Designing an antibody Fv against a Flavobacterium DUF7674 domain-containing protein

Target sequence: MKNQVKSSCAKAVQFAEITKSLIRKGNIIRVKKCLGIAEQLLITGNAETKNVITNIYLFSVSTFITIRNCSISNLFPQTLHKEYIKHINPSGV

Starting heavy and light chains: VH: QVQLVQSGAEVKKPGASVKVSCKASGYTFTDYDIHWVRQAPGQGLEWMGYINPYNGKTKYNEKFKGKATMTSDTSASTAYMELSSLRSDDTAVYYCARKPPFTHYLDYWGQGTTVTVSS VL: DIVMTQSPSTLSASVGDRVTITCKASQSISEFLAWYQQKPGKAPKLLISDASGLQSGVPSRFSGSGSGTEFTLTISSLQPDDFATYFCQQMTNGKITFGQGTKLEIK

Structure prediction before any mutation:
Amino acid sequence: MKNQVKSSCAKAVQFAEITKSLIRKGNIIRVKKCLGIAEQLLITGNAETKNVITNIYLFSVSTFITIRNCSISNLFPQTLHKEYIKHINPSGV
Amino acid sequence: QVQLVQSGAEVKKPGASVKVSCKASGYTFTDYDIHWVRQAPGQGLEWMGYINPYNGKTKYNEKFKGKATMTSDTSASTAYMELSSLRSDDTAVYYCARKPPFTHYLDYWGQGTTVTVSS
Amino acid sequence: DIVMTQSPSTLSASVGDRVTITCKASQSISEFLAWYQQKPGKAPKLLISDASGLQSGVPSRFSGSGSGTEFTLTISSLQPDDFATYFCQQMTNGKITFGQGTKLEIK
Repeated sequence: MKNQVKSSCAKAVQFAEITKSLIRKGNIIRVKKCLGIAEQLLITGNAETKNVITNIYLFSVSTFITIRNCSISNLFPQTLHKEYIKHINPSGV
Repeated sequence: QVQLVQSGAEVKKPGASVKVSCKASGYTFTDYDIHWVRQAPGQGLEWMGYINPYNGKTKYNEKFKGKATMTSDTSASTAYMELSSLRSDDTAVYYCARKPPFTHYLDYWGQGTTVTVSS
Repeated sequence: DIVMTQSPSTLSASVGDRVTITCKASQSISEFLAWYQQKPGKAPKLLISDASGLQSGVPSRFSGSGSGTEFTLTISSLQPDDFATYFCQQMTNGKITFGQGTKLEIK
């Protein structure tokens, strides 16, 4: 039971690190694929999956983008973009 | 294959204007900012500004405000830079280059457009 | 504005030499430094991003290091194809500045 939760967290960390690596390389085609996968997991995933995508994957990727002083991109799919906005603007405006 | 193909060389007289084009292919044009960089003969690289083709937002180096105007045509996947009131010290090679989102570098460059301003 | 200062301005070296080019920033730019190679009559070519990230297709003899205000580009064994001018570049708040360039000459 605990090993399954750790595995989901570890996979989300690895997925975030892969996405950050692709961003550094400017491989935008594969960045869009990663964000698309994250979007589908956020829409269709169980509660644990949605939690790790929101609170681990997206938090890690959005923090990385913020630290690099990069503007928000229109690359985020719709559901993921709404969650991203919540991370950078908790008031929801 | 990512390509940025610029318009051909221009010879102009002082006081004229010139419009340089930069046609993009092999990628989604609106995903990448287009930067303009000039290089005077025997000199280094000087950043002029950029345009975001998705929303038309621009940022100019203060030195070129009022001199350069950057625009884009998303239906033609083409960025433009117009230089007004040309002087002889505007003689340079002008490059367009693209910037991947979330990065701090220019990964692909156009071949350059030589603009010569002489009486 | 952030001033990027390269040294040396001109470097003469022989094939097989290890060469080092230095770039200093007037204030910290973290790791956000790129290196470009430009050959006569050609556009600049990106070699290194984020101080040390070697671009695809760039020979492994090229390497970059540094953070904060001081950065280096190293060619471990100079080849004839490495004749060029090298520029460092930073971007802060969307604004770019380049170093003045280092011309690498054979012999």

The site on this DUF7674 protein combined hydrophobic side chains, including I23, I28, I65 and L75, with the positive charges of K32 and R68. Numbering is sequential along each chain. Binder residues are marked heavy or light, and unmarked residues belong to the target.

In the starting design, heavy F102 in CDR-H3 lay against I23, I65 and their neighbours, while heavy P101 rested on I28 and L75. Salt bridges joined heavy D31 to K32 and light D50 to R68. All structures and the effects of all changes were inferred by computation, not measured. Each candidate was made from the best design so far, called the working design, and compared with it.

The first candidate carried heavy Y105D, and its predicted engagement with the target faded. This CDR-H3 tyrosine had hydrogen-bonded to the backbone of R24, K25 and G26, whereas aspartate found no stable partner, probably for lack of reach. Heavy P100 and heavy H104 also lost packing. Although heavy F102 picked up V31 and L75, the change was dropped.

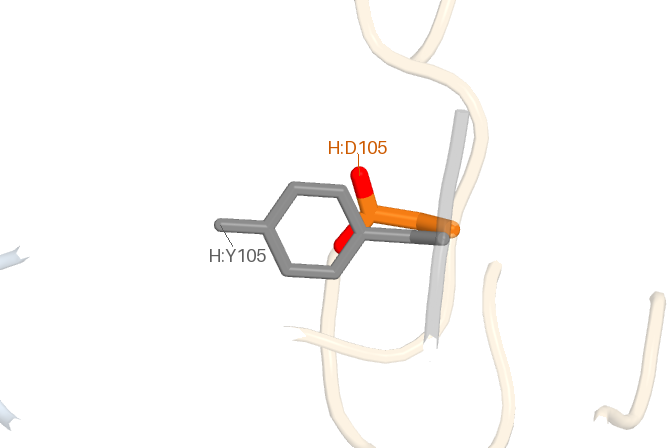
Heavy Y105D, with the old side chain in gray overlaid on the new pose and the new one in orange; target residues, blue in close-ups, are too distant to appear. These views use one predicted model apiece and draw its polar contacts as dashes; the text counts only contacts that most of the models share.

For light D50I in CDR-L2, the prediction was much weaker binding than in the working design. Isoleucine could not replace the aspartate's salt bridge to R68, and the complex could no longer be placed reliably. The lost charge pairing was a likely cause, and the aspartate stayed.

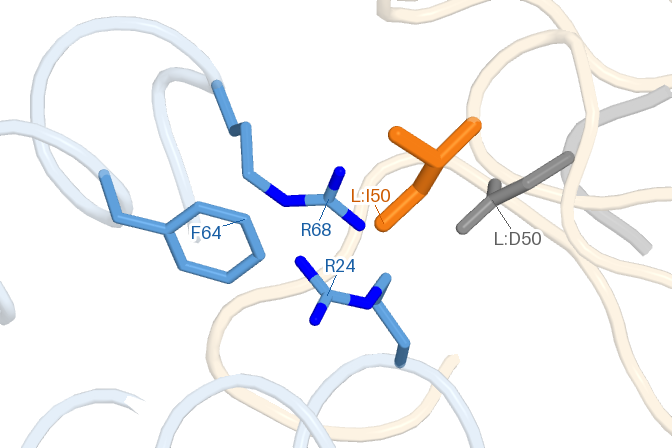
Light D50I beside target R24, F64 and R68.

The combination of heavy D31W, heavy Y32I and heavy Y105D had a strongly unfavorable predicted effect on binding. It removed the CDR-H1 charge facing K32, replaced the ring lying on I28 and again took away the CDR-H3 tyrosine. No dependable structure emerged, so the damage could not be divided among the changes. None was kept.

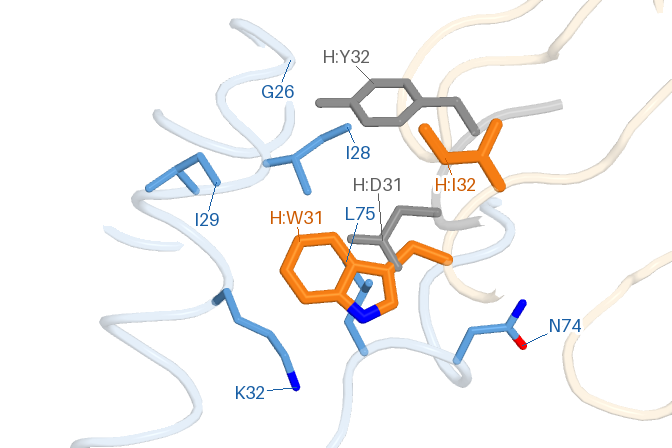
Heavy D31W and heavy Y32I near target I28, K32, N74 and L75.

Together, heavy T103L, heavy H104D and light N93K helped predicted binding. In CDR-H3, leucine packed against I23, which threonine had only grazed. Aspartate formed a salt bridge to R68 in place of histidine's packing and its hydrogen bond to that residue's backbone. The CDR-L3 lysine merely brushed N69. Elsewhere, heavy F102 gained L75 and light F32 gained I67, while heavy P100 lost its packing and heavy Y105 its bond to K25. Better hydrophobic coverage may have contributed, but no single change could be credited. All three entered the working design.

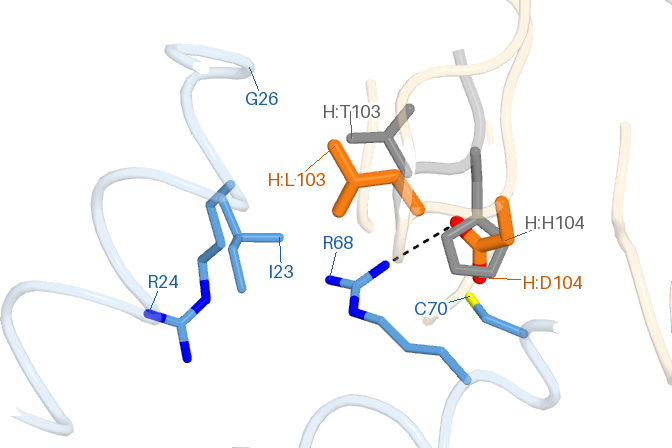
Heavy T103L and heavy H104D among target I23, R24, G26, R68 and C70.

With heavy Y54N, light F32D and light K93H present, modelled binding appeared greatly diminished. The aromatic rings had rested on N74 and on I67 and R68, respectively, while the lysine had made little contact. Replacing rings with small polar groups may have cost useful surface, but the new arrangement was too uncertain to interpret. The candidate was discarded.

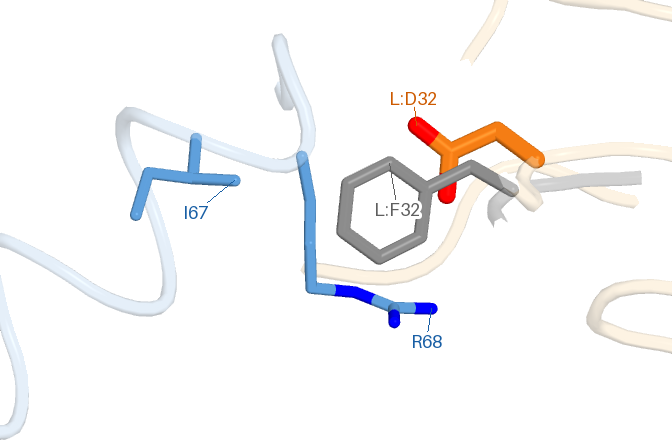
Light F32D beside target I67 and R68.

The heavy P100V variant's predicted engagement remained about steady. This CDR-H3 proline no longer held a consistent contact, and valine only skimmed G26 and I28. Little was exchanged at the interface, and the working design kept its proline.

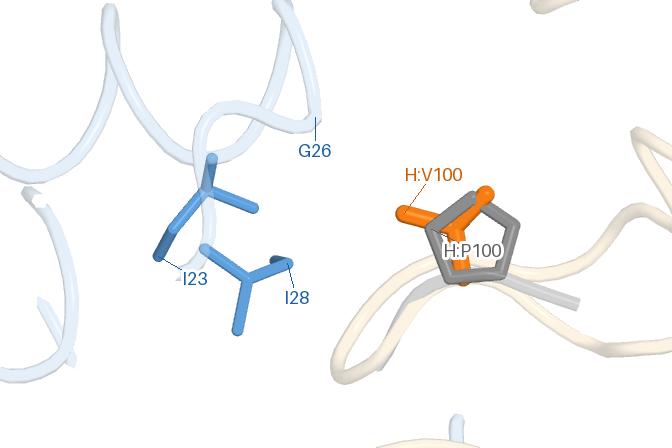
Heavy P100V near target I23, G26 and I28.

For heavy F102V, computed binding weakened relative to the working design. The CDR-H3 phenylalanine had spanned I23, L35, I65, S73, L75 and F76. Valine retained I23 and I65 and added F64, but no longer packed on the rest. Hydrophobic character alone seemed insufficient without the size to fill this pocket, and phenylalanine was retained.

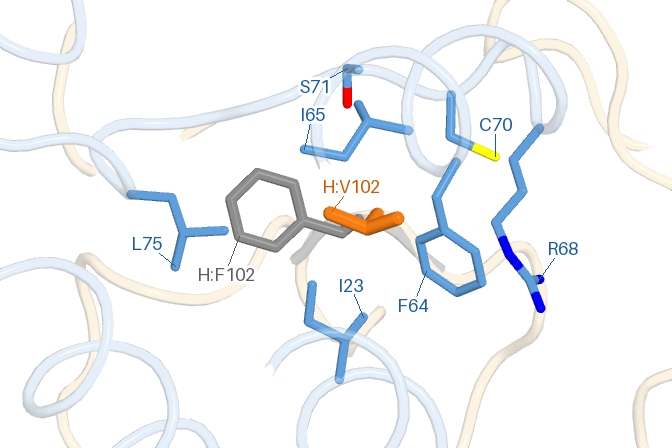
Heavy F102V among target I23, F64, I65 and L75.

The predicted effect of heavy Y54H in CDR-H2 was roughly neutral. Histidine leaned on N74 as tyrosine had, suggesting that either flat ring could serve against this polar loop residue. The change was not carried forward.

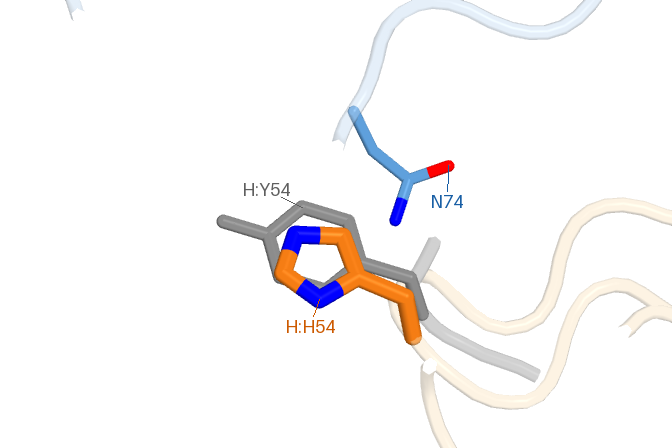
Heavy Y54H beside target N74.

The heavy D104N change helped predicted binding and joined the working design. It traded a CDR-H3 salt bridge with R68 for a hydrogen bond to that residue's backbone, and heavy D33 gained a hydrogen bond to S71. Asparagine resembles aspartate in size but can donate a hydrogen bond to a backbone carbonyl. With light D50 already pairing with the arginine, a neutral amide may have been more useful than another acid.

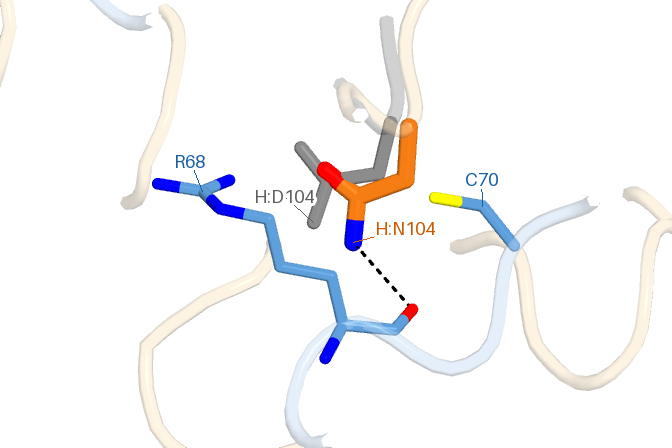
Heavy D104N beside target R68 and C70.

In the presence of heavy D31A, predicted binding fell sharply. The CDR-H1 aspartate had formed a salt bridge with K32 and packed against both K32 and L75. With alanine, no convincing bound arrangement was found. This single change suggested that the acid was an anchor, and the aspartate remained.

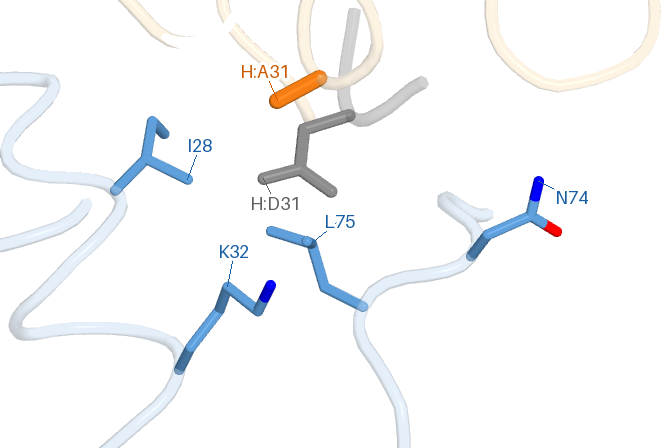
Heavy D31A near target I28, K32, N74 and L75.

The heavy T30Y variant was expected to engage the target about as well as the working design. Threonine and tyrosine alike only brushed N74 from CDR-H1, so the larger side chain apparently found little to do. New packing between light M91 and C70 brought no clear advantage, and the change was set aside.

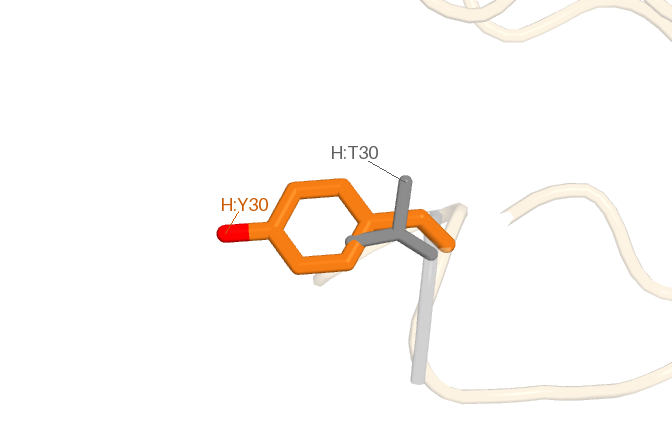
Heavy T30Y, with no target residue near enough to be drawn.

For light G94W in CDR-L3, predicted binding was essentially unchanged. Glycine had grazed N69 and C70, and tryptophan grazed S71. Light M91 gained packing on C70 and light K93 a backbone hydrogen bond with S71, while heavy D33 lost its bond to S71. These shifts may have offset one another, and glycine stayed.

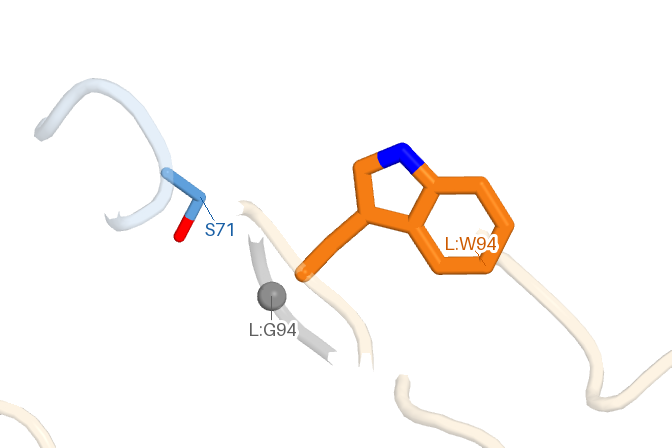
Light G94W beside target S71.

The joint effect of heavy K99F, light F32V and light K93Q was computed to be very unfavorable for binding. In CDR-L1, the ring covering I67 and R68 gave way to a valine that scarcely reached I67. Glutamine did not preserve the backbone hydrogen bond between light K93 and N69. The new CDR-H3 phenylalanine found no lasting contact where lysine had skimmed C70 and S71. Any of these losses could have mattered, and all three changes were dropped.

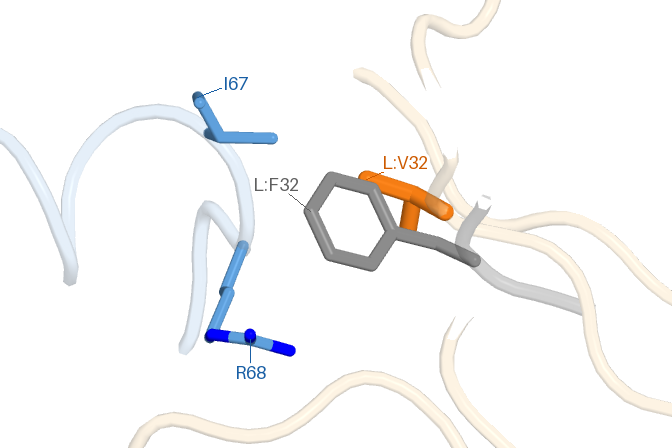
Light F32V beside target I67 and R68.

The light D50G change badly hurt predicted binding and was rejected. The salt bridge to R68 disappeared, and glycine supplied nothing in its place. Both a bulky hydrophobic residue and the smallest residue had now fared poorly here, strengthening the inference that the carboxylate mattered.

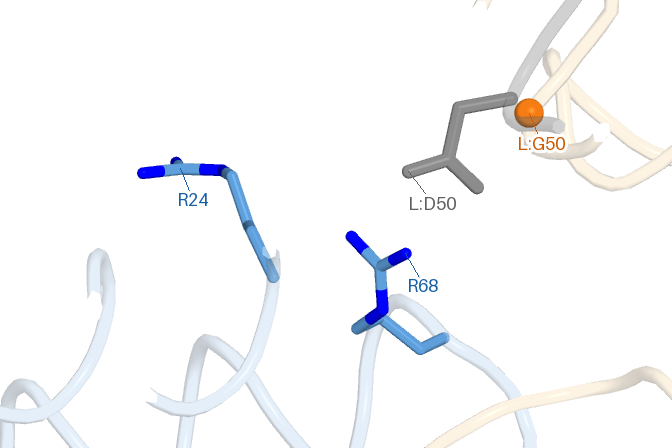
Light D50G near target R24 and R68.

With heavy D33L in CDR-H1, modelled binding appeared largely unaffected. Leucine gave up the hydrogen bond to S71 and made no persistent contact of its own. That bond therefore seemed dispensable, a reminder that a visible contact need not contribute much. The working design stayed as it was.

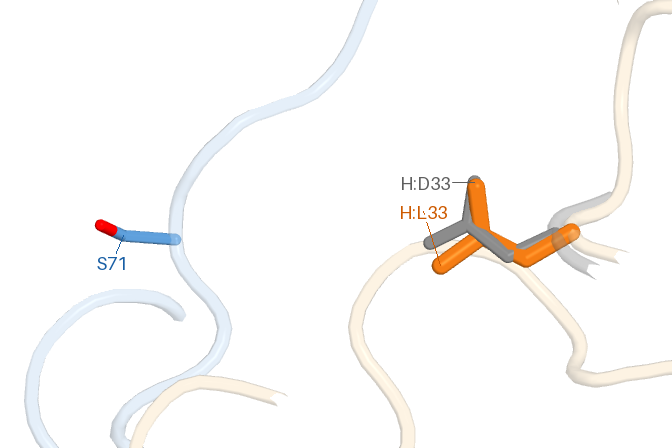
Heavy D33L near target S71.

In the candidate combining heavy F102A, light M91I and light T92N, predicted engagement faded severely. Alanine made only glancing contacts around the pocket that phenylalanine had filled. In CDR-L3, isoleucine lost methionine's faint contacts, and asparagine hydrogen-bonded to N69 where threonine had packed. Heavy D31 also lost its packing on L75, as did heavy L103 on R68. An emptied pocket fitted the earlier heavy F102V result, although the light changes could have shared the blame. None was adopted.

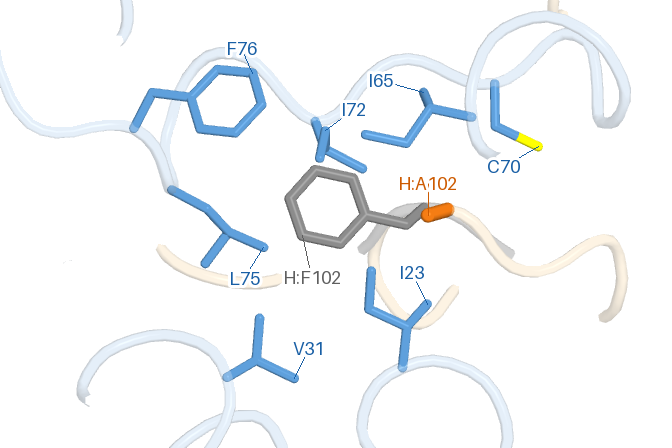
Heavy F102A among target I23, I65, I72, L75 and F76.

When heavy P100V was tried again, now alongside heavy N104, predicted binding improved over the working design, and the change was kept. As before, proline had no regular contact and valine only skimmed G26 and I28; heavy D33 also lost its bond to S71. The contacts did not explain why a previously neutral change now helped.

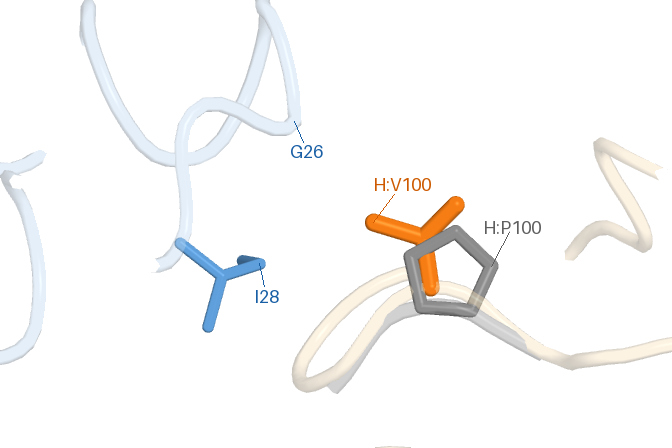
Heavy P100V near target G26 and I28.

That candidate was the best overall, with a confidently modelled interface and far better predicted binding than the start. It carried heavy P100V, heavy T103L, heavy H104N (by way of aspartate) and light N93K.

Final heavy and light chains: VH: QVQLVQSGAEVKKPGASVKVSCKASGYTFTDYDIHWVRQAPGQGLEWMGYINPYNGKTKYNEKFKGKATMTSDTSASTAYMELSSLRSDDTAVYYCARKVPFLNYLDYWGQGTTVTVSS VL: DIVMTQSPSTLSASVGDRVTITCKASQSISEFLAWYQQKPGKAPKLLISDASGLQSGVPSRFSGSGSGTEFTLTISSLQPDDFATYFCQQMTKGKITFGQGTKLEIK

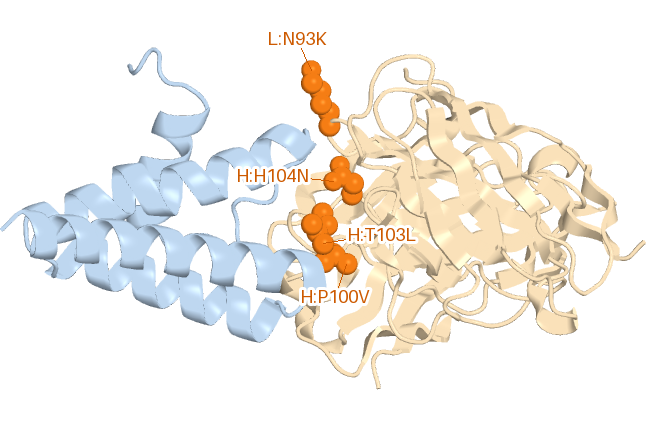
The whole final complex, with the target pale blue, the binder pale orange and side chains that differ from the start as orange spheres.

The predictions favored a large hydrophobic side chain at the centre of the site, supported by well-placed acids. The ring of heavy F102 filled the pocket lined by I23, L35, I65, L75 and F76, while heavy D31 paired with K32 and light D50 with R68. At heavy position 104, a neutral amide bonding to R68 was preferred over another acid. The favored design also placed heavy L103 against I23 and R68, light F32 against I67 and R68, and heavy Y32 and heavy P101 against I28, although their separate contributions were not isolated. Valine at heavy position 100 helped only in the later background.

Heavy positions 30, 33 and 54 and light position 94 tolerated the replacements tried, without clear gain. The predictions argued against putting aspartate at heavy position 105, at least in the starting design, and above all against shrinking heavy F102 or removing the acid from heavy D31 or light D50.